Swaps in a nanobody against the Rrp4 S1 domain

The target is the S1 motif domain of exosome complex component Rrp4 from Methanosarcina mazei.

Target sequence: NDVVIGVVIVVTPSNWILDIAAPYDGLLHVSEYPRRVESREMPEILDVGDSVILRVRDVDSSMKIELALR

Starting nanobody, numbered sequentially along the chain: QLQLVESGGGLVQAGGSMRLSCAASGSISIYRMGWHRQAPGKQRELVAAIGPYSTYYDDSVKGRFTISRDNTKNTVYLQMNSLKVEDTAVYYCARRDFENGKWDYWGQGTQVTVSS

Backbone model:
Amino acid sequence: NDVVIGVVIVVTPSNWILDIAAPYDGLLHVSEYPRRVESREMPEILDVGDSVILRVRDVDSSMKIELALR
Amino acid sequence: QLQLVESGGGLVQAGGSMRLSCAASGSISIYRMGWHRQAPGKQRELVAAIGPYSTYYDDSVKGRFTISRDNTKNTVYLQMNSLKVEDTAVYYCARRDFENGKWDYWGQGTQVTVSS
């Protein structure tokens, strides 16, 4: 469970996409937030340009880096 | 449709240096770009990647290769120093898709040959 610093670069309906020092972008799925979040609320929580400290939860078989807040 | 064109490859003596360029037909400023290589009989492997704020290097090239970008020219570079015979490969530039887990645009490749 490595800790990374990421900068939000794209907000999609289900993920915050983060630039991290890794082979691939990091994905923070909306479900990782501790309460229910509608897609339209996502930029109000984390928006493009925000820096976030995250943990690497999983590198899935599709070569995606899934991130978690805790 | 984005086009990527690599240049700068060729023959170089071991211990030498070479700089590769990847010119994009459109803006790449928000995307992760990667240099990959494929040696004969081997699978294509990621060598270095650059995002808007970060870089990544495969362990085999750390300290020898430097990835950089010039967003005003839509160009990505790979400076390769202290080249070894095992660096011989076709080098490809690629752009990463944000969500599908794939490199969605590729150049045609440029050959790098390191002679002993």
């Amino acid at each position: 469970n490595d800790v990374v610093i990421g900068v939000v670069i794209v907000v999609t309906p289900s993920n915050w996409i983060l630039d991290i020092a890794a082979p691939y972008d990091g994905l923070l799925h909306v479900s990782e937030y501790p309460r229910r979040v509608e897609s339209r609320e996502m930029p109000e929580i984390l928006d493009v340009g925000d820096s976030v400290i995250l943990r690497v939860r999983d590198v899935d078989s599709s070569m995606k880096i899934e991130l978690a807040l805790r | 449709q984005l086009q990527l064109v690599e240049s700068g490859g060729g023959l170089v003596q071991a211990g030498g240096s070479m700089r590769l360029s990847c010119a994009a037909s459109g803006s790449i400023s928000i995307y992760r770009m990667g240099w990959h290589r494929q040696a004969p009989g081997k699978q294509r492997e990621l060598v270095a990647a650059i995002g808007p704020y970060s870089t990544y290097y495969d362990d085999s090239v750390k300290g020898r290769f430097t990835i950089s970008r010039d967003n005003t020219k839509n160009t990505v570079y790979l400076q390769m120093n202290s080249l070894k015979v095992e660096d011989t490969a076709v080098y490809y530039c690629a752009r990463r898709d944000f969500e599908n887990g794939k490199w969605d645009y590729w150049g045609q490749g440029t050959q790098v040959t390191v002679s002993s």

Every structure and binding outcome here comes from computation, not from experiment.

1. Problem: In the binder, Ala49 and Gly51 graze target Pro23 and Asp19 respectively, Tyr53 lies against Val7, Ile9 and Asp19, and Phe98 covers Ile9, Val10 and Ile17. What does A49F/G51F/Y53L/F98M do? Solution: It brings a large predicted loss, and the starting design remains the incumbent. No reliable complex emerges, so contacts cannot show which swap is responsible.

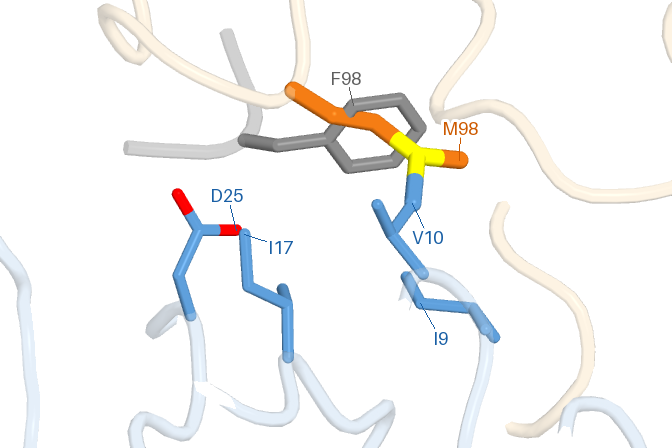
F98M near target Ile9, Val10, Ile17 and Asp25, with the old side chain gray, the new one orange and target residues blue. These views use one predicted model apiece and draw its polar contacts as dashes; only those that persist from model to model count as bonds in the text.

2. Problem: Binder Gly51, in CDR2, only brushes target Asp19. How does G51Y fare alone? Solution: Predicted affinity is far lower, with no dependable binding position. There may be too little room here for a ring, which would also fit variant 1.

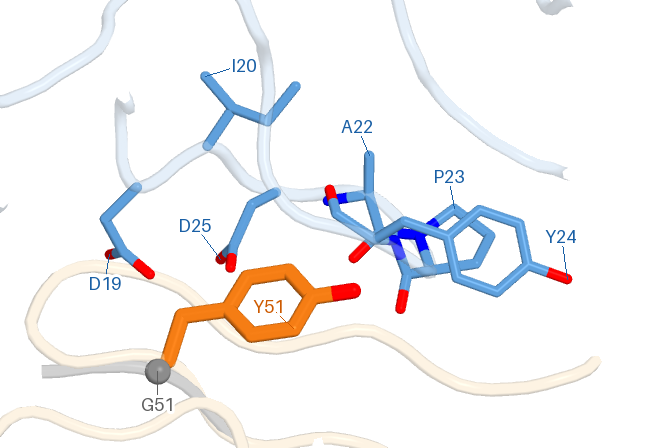
G51Y laid onto the incumbent's pose, near target Asp19, Ile20 and Asp25.

3. Problem: Binder Tyr56, also in CDR2, rests on target Ala22 and Pro23. What follows from Y56R? Solution: The variant is predicted to bind far worse and cannot be placed with confidence. This nonpolar stretch of target loop probably suits a ring better than a flexible, charged side chain.

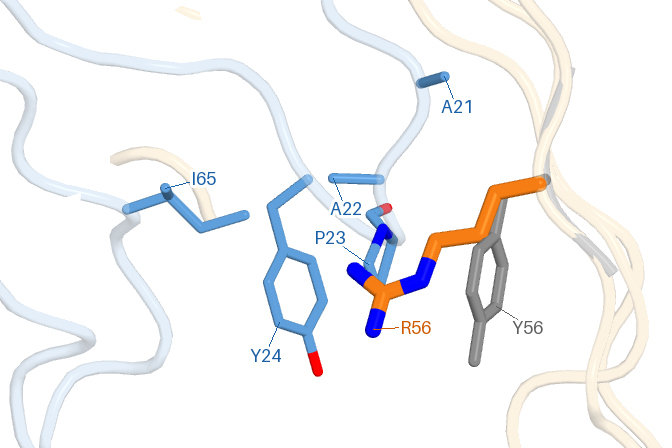
Y56R laid onto the incumbent's pose, near target Ala21, Ala22 and Pro23.

4. Problem: In CDR3, Arg96 touches target Tyr24 and hydrogen-bonds to the Met63 backbone, while binder Glu99 bonds to target Thr12 and Lys64. What does R96L/E99F do? Solution: A predicted gain makes this the incumbent. Leu96 lies against target Tyr24 and Asp25, and Phe99 against Thr12 and Ile17. Binder Asn100 and Trp103 add hydrogen bonds to target Ser62 and Tyr24, though two bonds to the Ile20 backbone disappear. Nonpolar packing may serve CDR3 better than the original charges.

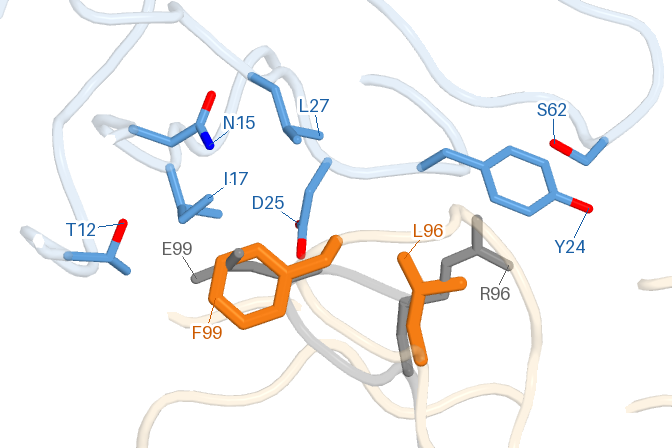
R96L/E99F near target Thr12, Ile17, Tyr24 and Asp25.

5. Problem: Binder Leu96 now meets target Tyr24 and Asp25. What happens with L96R while Phe99 stays? Solution: The predicted effect is strongly negative. Arginine recovers its bond to target Met63, but CDR3 loses its Ser62 contacts and its hydrogen bond to Tyr24. This isolates position 96, where leucine seems to seat the loop better.

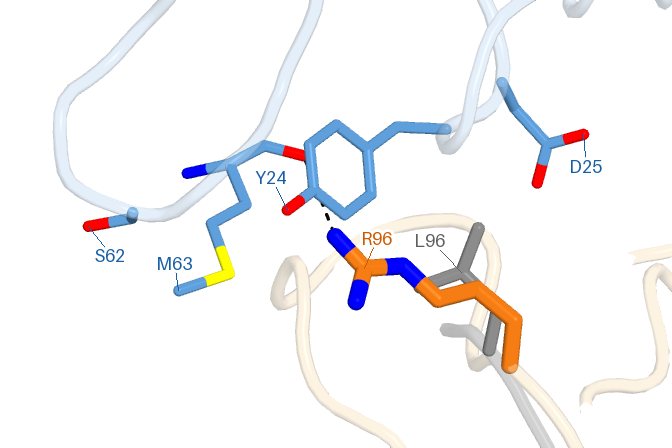
L96R near target Tyr24, Asp25, Ser62 and Met63.

6. Problem: Binder Ile30, in CDR1, grazes target Ile9 and Val10; Tyr56 touches Pro23, Leu96 meets Tyr24 and Asp25, and Phe99 covers Thr12 and Ile17. How does I30F/Y56L/L96V/F99S compare? Solution: Predicted affinity is much lower, and no trustworthy complex forms. Shrinking three contacting side chains may remove too much packing, but none is tested alone.

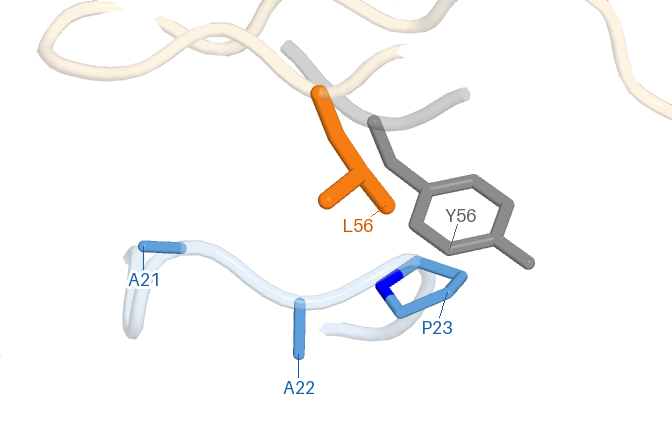
Y56L near target Ala21, Ala22 and Pro23.

7. Problem: Binder Leu96 and Phe99 hold those same contacts, Asn100 bonds through its backbone to target Ser62, and Asp104 has no lasting contact. What does L96R/F99D/N100S/D104A do? Solution: It is predicted to bind worse. Arg96 again reaches target Met63, Ser100 merely grazes Lys64, and neither Asp99 nor Ala104 steadily touches the target. Lost packing at binder position 99 and the return of arginine are plausible causes.

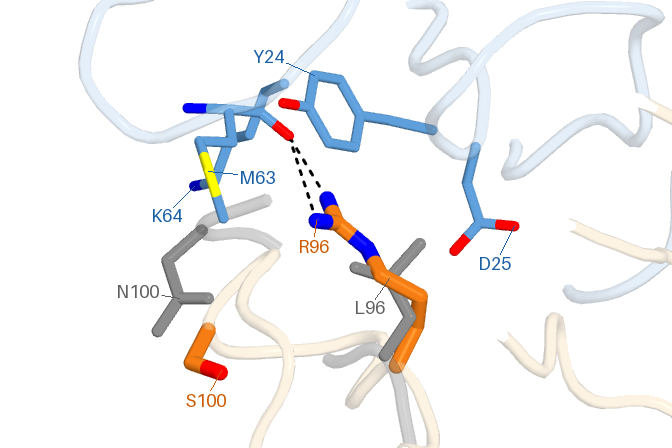
L96R/N100S near target Tyr24, Asp25, Met63 and Lys64.

8. Problem: In CDR3, Phe98 covers target Ile9, Val10 and Ile17, while Trp103 touches and hydrogen-bonds to Tyr24. What comes of F98L/W103D? Solution: The result is a predicted loss. Leu98 keeps only target Val10, and Asp103 hardly reaches Tyr24. Both swaps reduce nonpolar contact, so either could contribute.

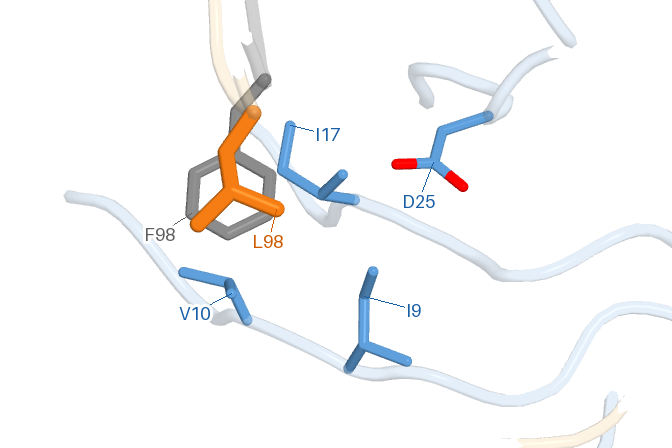
F98L near target Ile9, Val10 and Ile17.

9. Problem: Binder Ile30 skims target Ile9 and Val10, Tyr56 meets Pro23, Leu96 meets Tyr24 and Asp25, and Gly101 skims Tyr24, Ser62 and Lys64. How does I30V/Y56V/L96F/G101D fare? Solution: Predicted affinity is lower. Val30 contacts target Val10, Val56 spans Ala21 to Pro23, Phe96 keeps leucine's partners, and Asp101 bonds to the Lys64 backbone. Losing the contacts with target Ser62 and the hydrogen bond to Tyr24 may outweigh these additions.

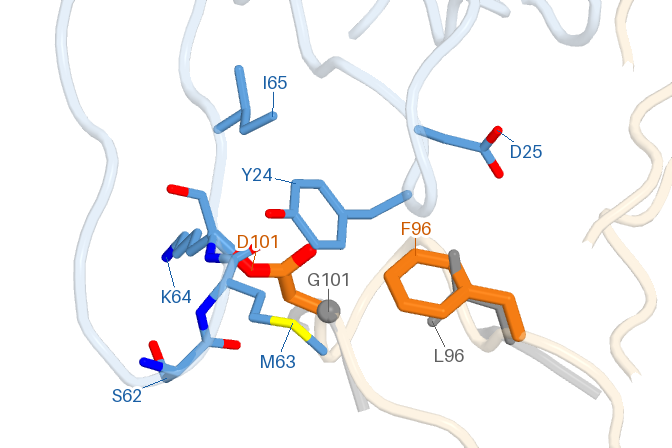
L96F/G101D near target Tyr24, Asp25, Ser62 and Lys64.

10. Problem: Binder Arg32, in CDR1, forms salt bridges with target Asp19 and Asp25, and Phe99 covers Thr12 and Ile17. What does R32M/F99L do? Solution: The predicted loss is large, with no reliable placement. Neutral methionine cannot form those salt bridges, a likely cause, although F99L may contribute.

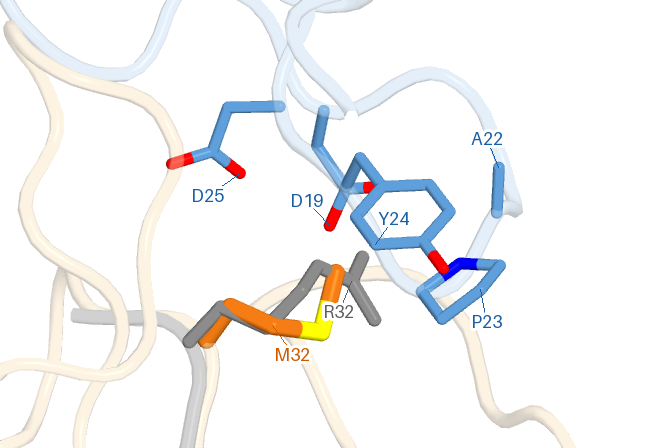
R32M near target Asp19, Tyr24 and Asp25.

11. Problem: Gly101 in CDR3 lightly touches target Tyr24, Ser62 and Lys64. What follows from G101S? Solution: Predicted affinity is about unchanged, and the incumbent stays. Serine settles against target Lys64 while two neighboring contacts with Ser62 vanish, perhaps an even trade.

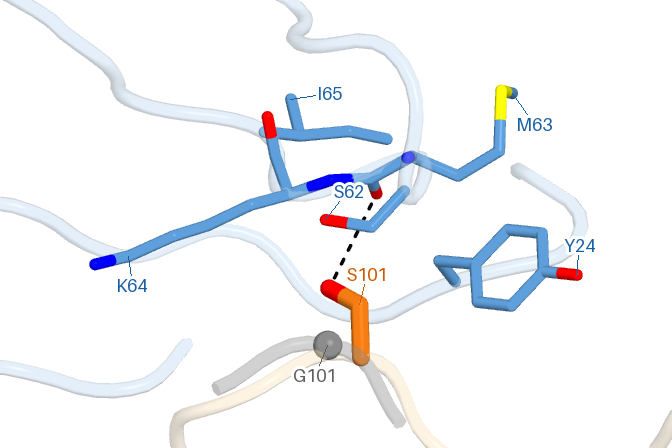
G101S near target Tyr24, Ser62 and Lys64.

12. Problem: Besides its salt bridges, binder Arg32 bonds to the target's Ala22 backbone and touches Pro23 and Tyr24. How does R32F fare? Solution: It is predicted to bind much worse, and its position is uncertain. A phenyl ring offers neither charge nor hydrogen bonds, which this site appears to need.

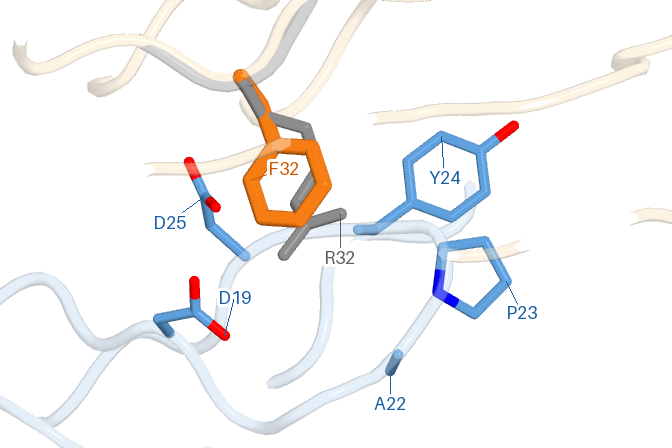
R32F laid onto the incumbent's pose, near target Asp19, Ala22 and Asp25.

13. Problem: Binder Gly51 grazes target Asp19, Tyr53 covers Val7, Ile9 and Asp19, Tyr56 meets Pro23, and Leu96 meets Tyr24 and Asp25. What does G51D/Y53S/Y56F/L96Y do? Solution: The predicted effect is strongly negative, leaving no dependable complex. Asp51 might repel target Asp19, and Ser53 might leave the strand uncovered, but the four swaps cannot be separated.

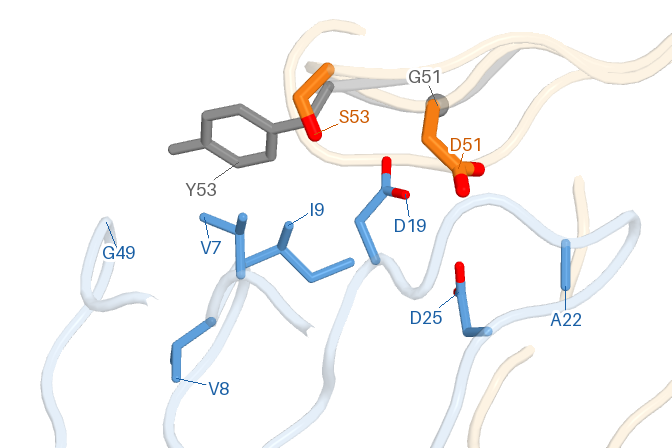
G51D/Y53S laid onto the incumbent's pose, near target Val7, Ile9 and Asp19.

14. Problem: Binder Arg32 pairs with target Asp19 and Asp25. What happens with R32Y? Solution: Predicted affinity is far lower, without a credible binding position. A hydroxyl apparently cannot stand in for the positive charge, which methionine and phenylalanine also lack.

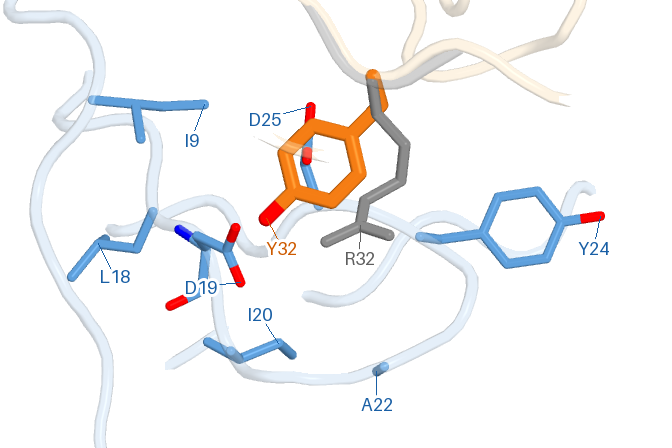
R32Y laid onto the incumbent's pose, near target Asp19, Tyr24 and Asp25.

15. Problem: Pro52 in CDR2 rests on target Ile9. How does P52L compare? Solution: The variant is predicted to bind better and becomes the incumbent. Leu52 still touches target Ile9, and binder Arg32 adds packing against Asp25. These small contact changes do not clearly explain the result.

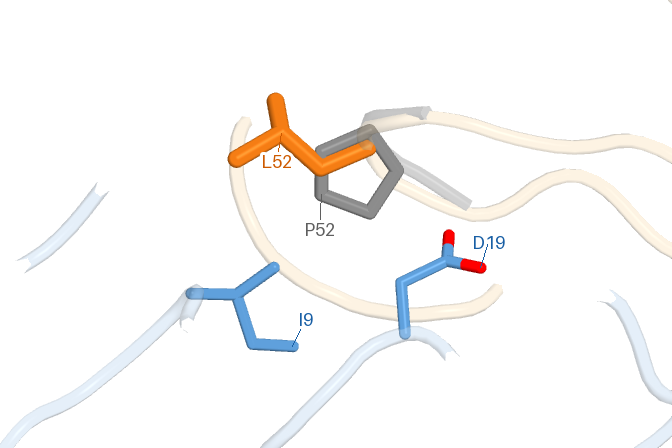
P52L near target Ile9 and Asp19.

16. Problem: Binder Leu52 touches target Ile9, Ser54 bonds to Asp19 and touches Ala21, Leu96 meets Tyr24, and Phe98 covers Ile9, Val10 and Ile17. What does L52R/S54H/L96W/F98M do? Solution: The predicted effect is positive, and all four swaps enter the incumbent. Arg52 trades its packing for a backbone bond to target Asp19. His54 hydrogen-bonds to that aspartate's backbone and side chain and lies along Asp19 to Ala21. Trp96 spans target Tyr24, Asp25 and Met63, while Met98 keeps phenylalanine's partners. Broader contact from His54 and Trp96 may help, though no swap is isolated.

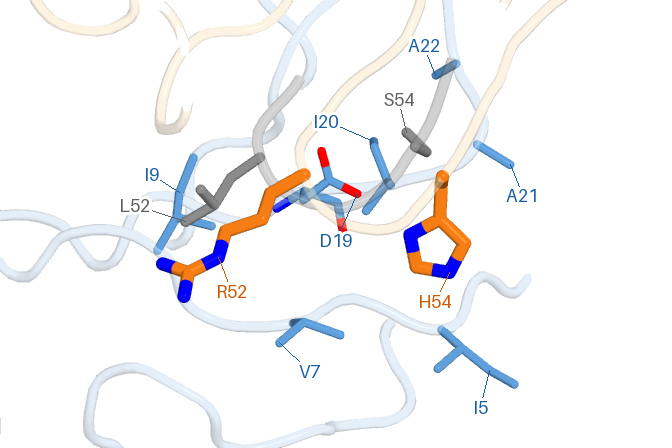
L52R/S54H near target Ile9, Asp19, Ile20 and Ala21.

17. Problem: Binder Trp96 lies across target Tyr24, Asp25 and Met63. What comes of W96R? Solution: A large predicted loss follows, with no reliable complex. As in variant 5, the site seems to prefer a hydrophobic side chain to arginine, despite the nearby aspartate.

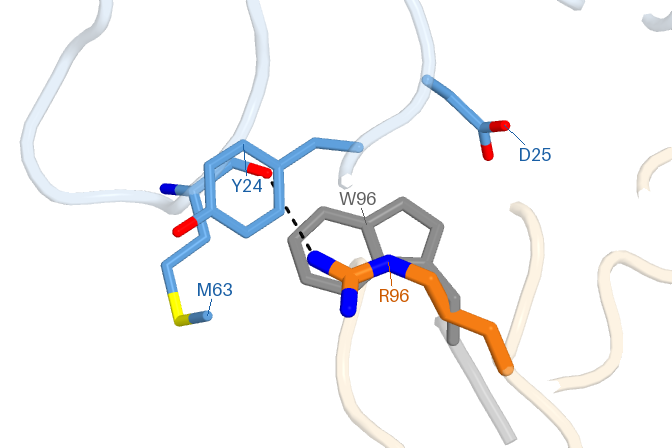
W96R near target Tyr24, Asp25 and Met63.

18. Problem: Binder Tyr53 covers target Val7 and Ile9, His54 touches Ile20 and Ala21, and both bond to Asp19. How does Y53M/H54Y fare? Solution: It is predicted to bind far worse and cannot be confidently placed. The swaps may disturb the close fit around target Asp19, but their shares are unknown.

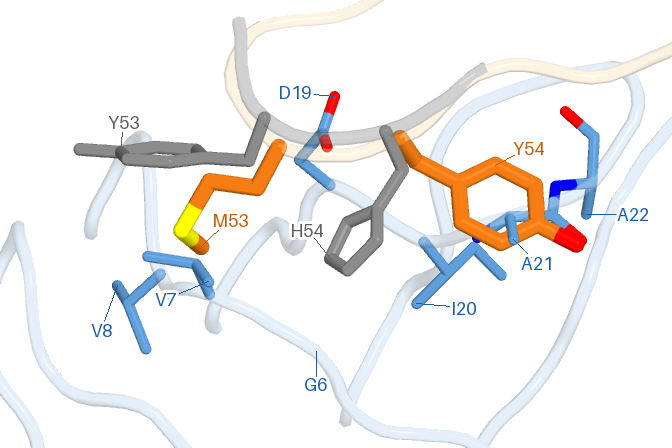
Y53M/H54Y laid onto the incumbent's pose, near target Val7, Asp19, Ile20 and Ala21.

The best design is variant 16, which differs from the start by P52R/S54H/R96W/F98M/E99F. It is predicted to bind far better than the starting nanobody, with moderate confidence in the modelled interface.

Final sequence: QLQLVESGGGLVQAGGSMRLSCAASGSISIYRMGWHRQAPGKQRELVAAIGRYHTYYDDSVKGRFTISRDNTKNTVYLQMNSLKVEDTAVYYCARWDMFNGKWDYWGQGTQVTVSS

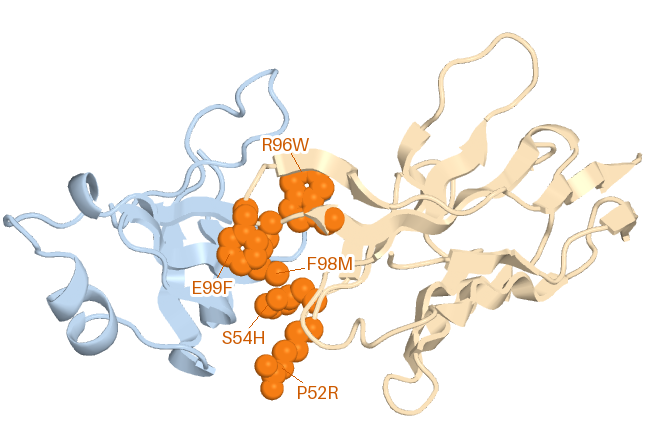
The final complex, with the target pale blue, the binder pale orange and side chains that differ from the start as orange spheres.

The predictions favor a binder with arginine at 32, bridging target Asp19 and Asp25. In CDR2, they favor backbone bonds from positions 52 to 54 to target Asp19, with Tyr53 over Val7 and Ile9, His54 along Asp19 to Ala21, and Tyr56 on Ala22 and Pro23. In CDR3, they favor hydrophobic side chains: leucine or tryptophan at 96 against target Tyr24, phenylalanine or methionine at 98 over Ile9, Val10 and Ile17, and phenylalanine at 99 by Thr12 and Ile17. Support for the choices at 53, 54, 98 and 99 comes only from combined swaps. The predictions argue against removing the binder's charge at 32, putting a bulky ring in place of Gly51, or placing arginine at 56 or 96.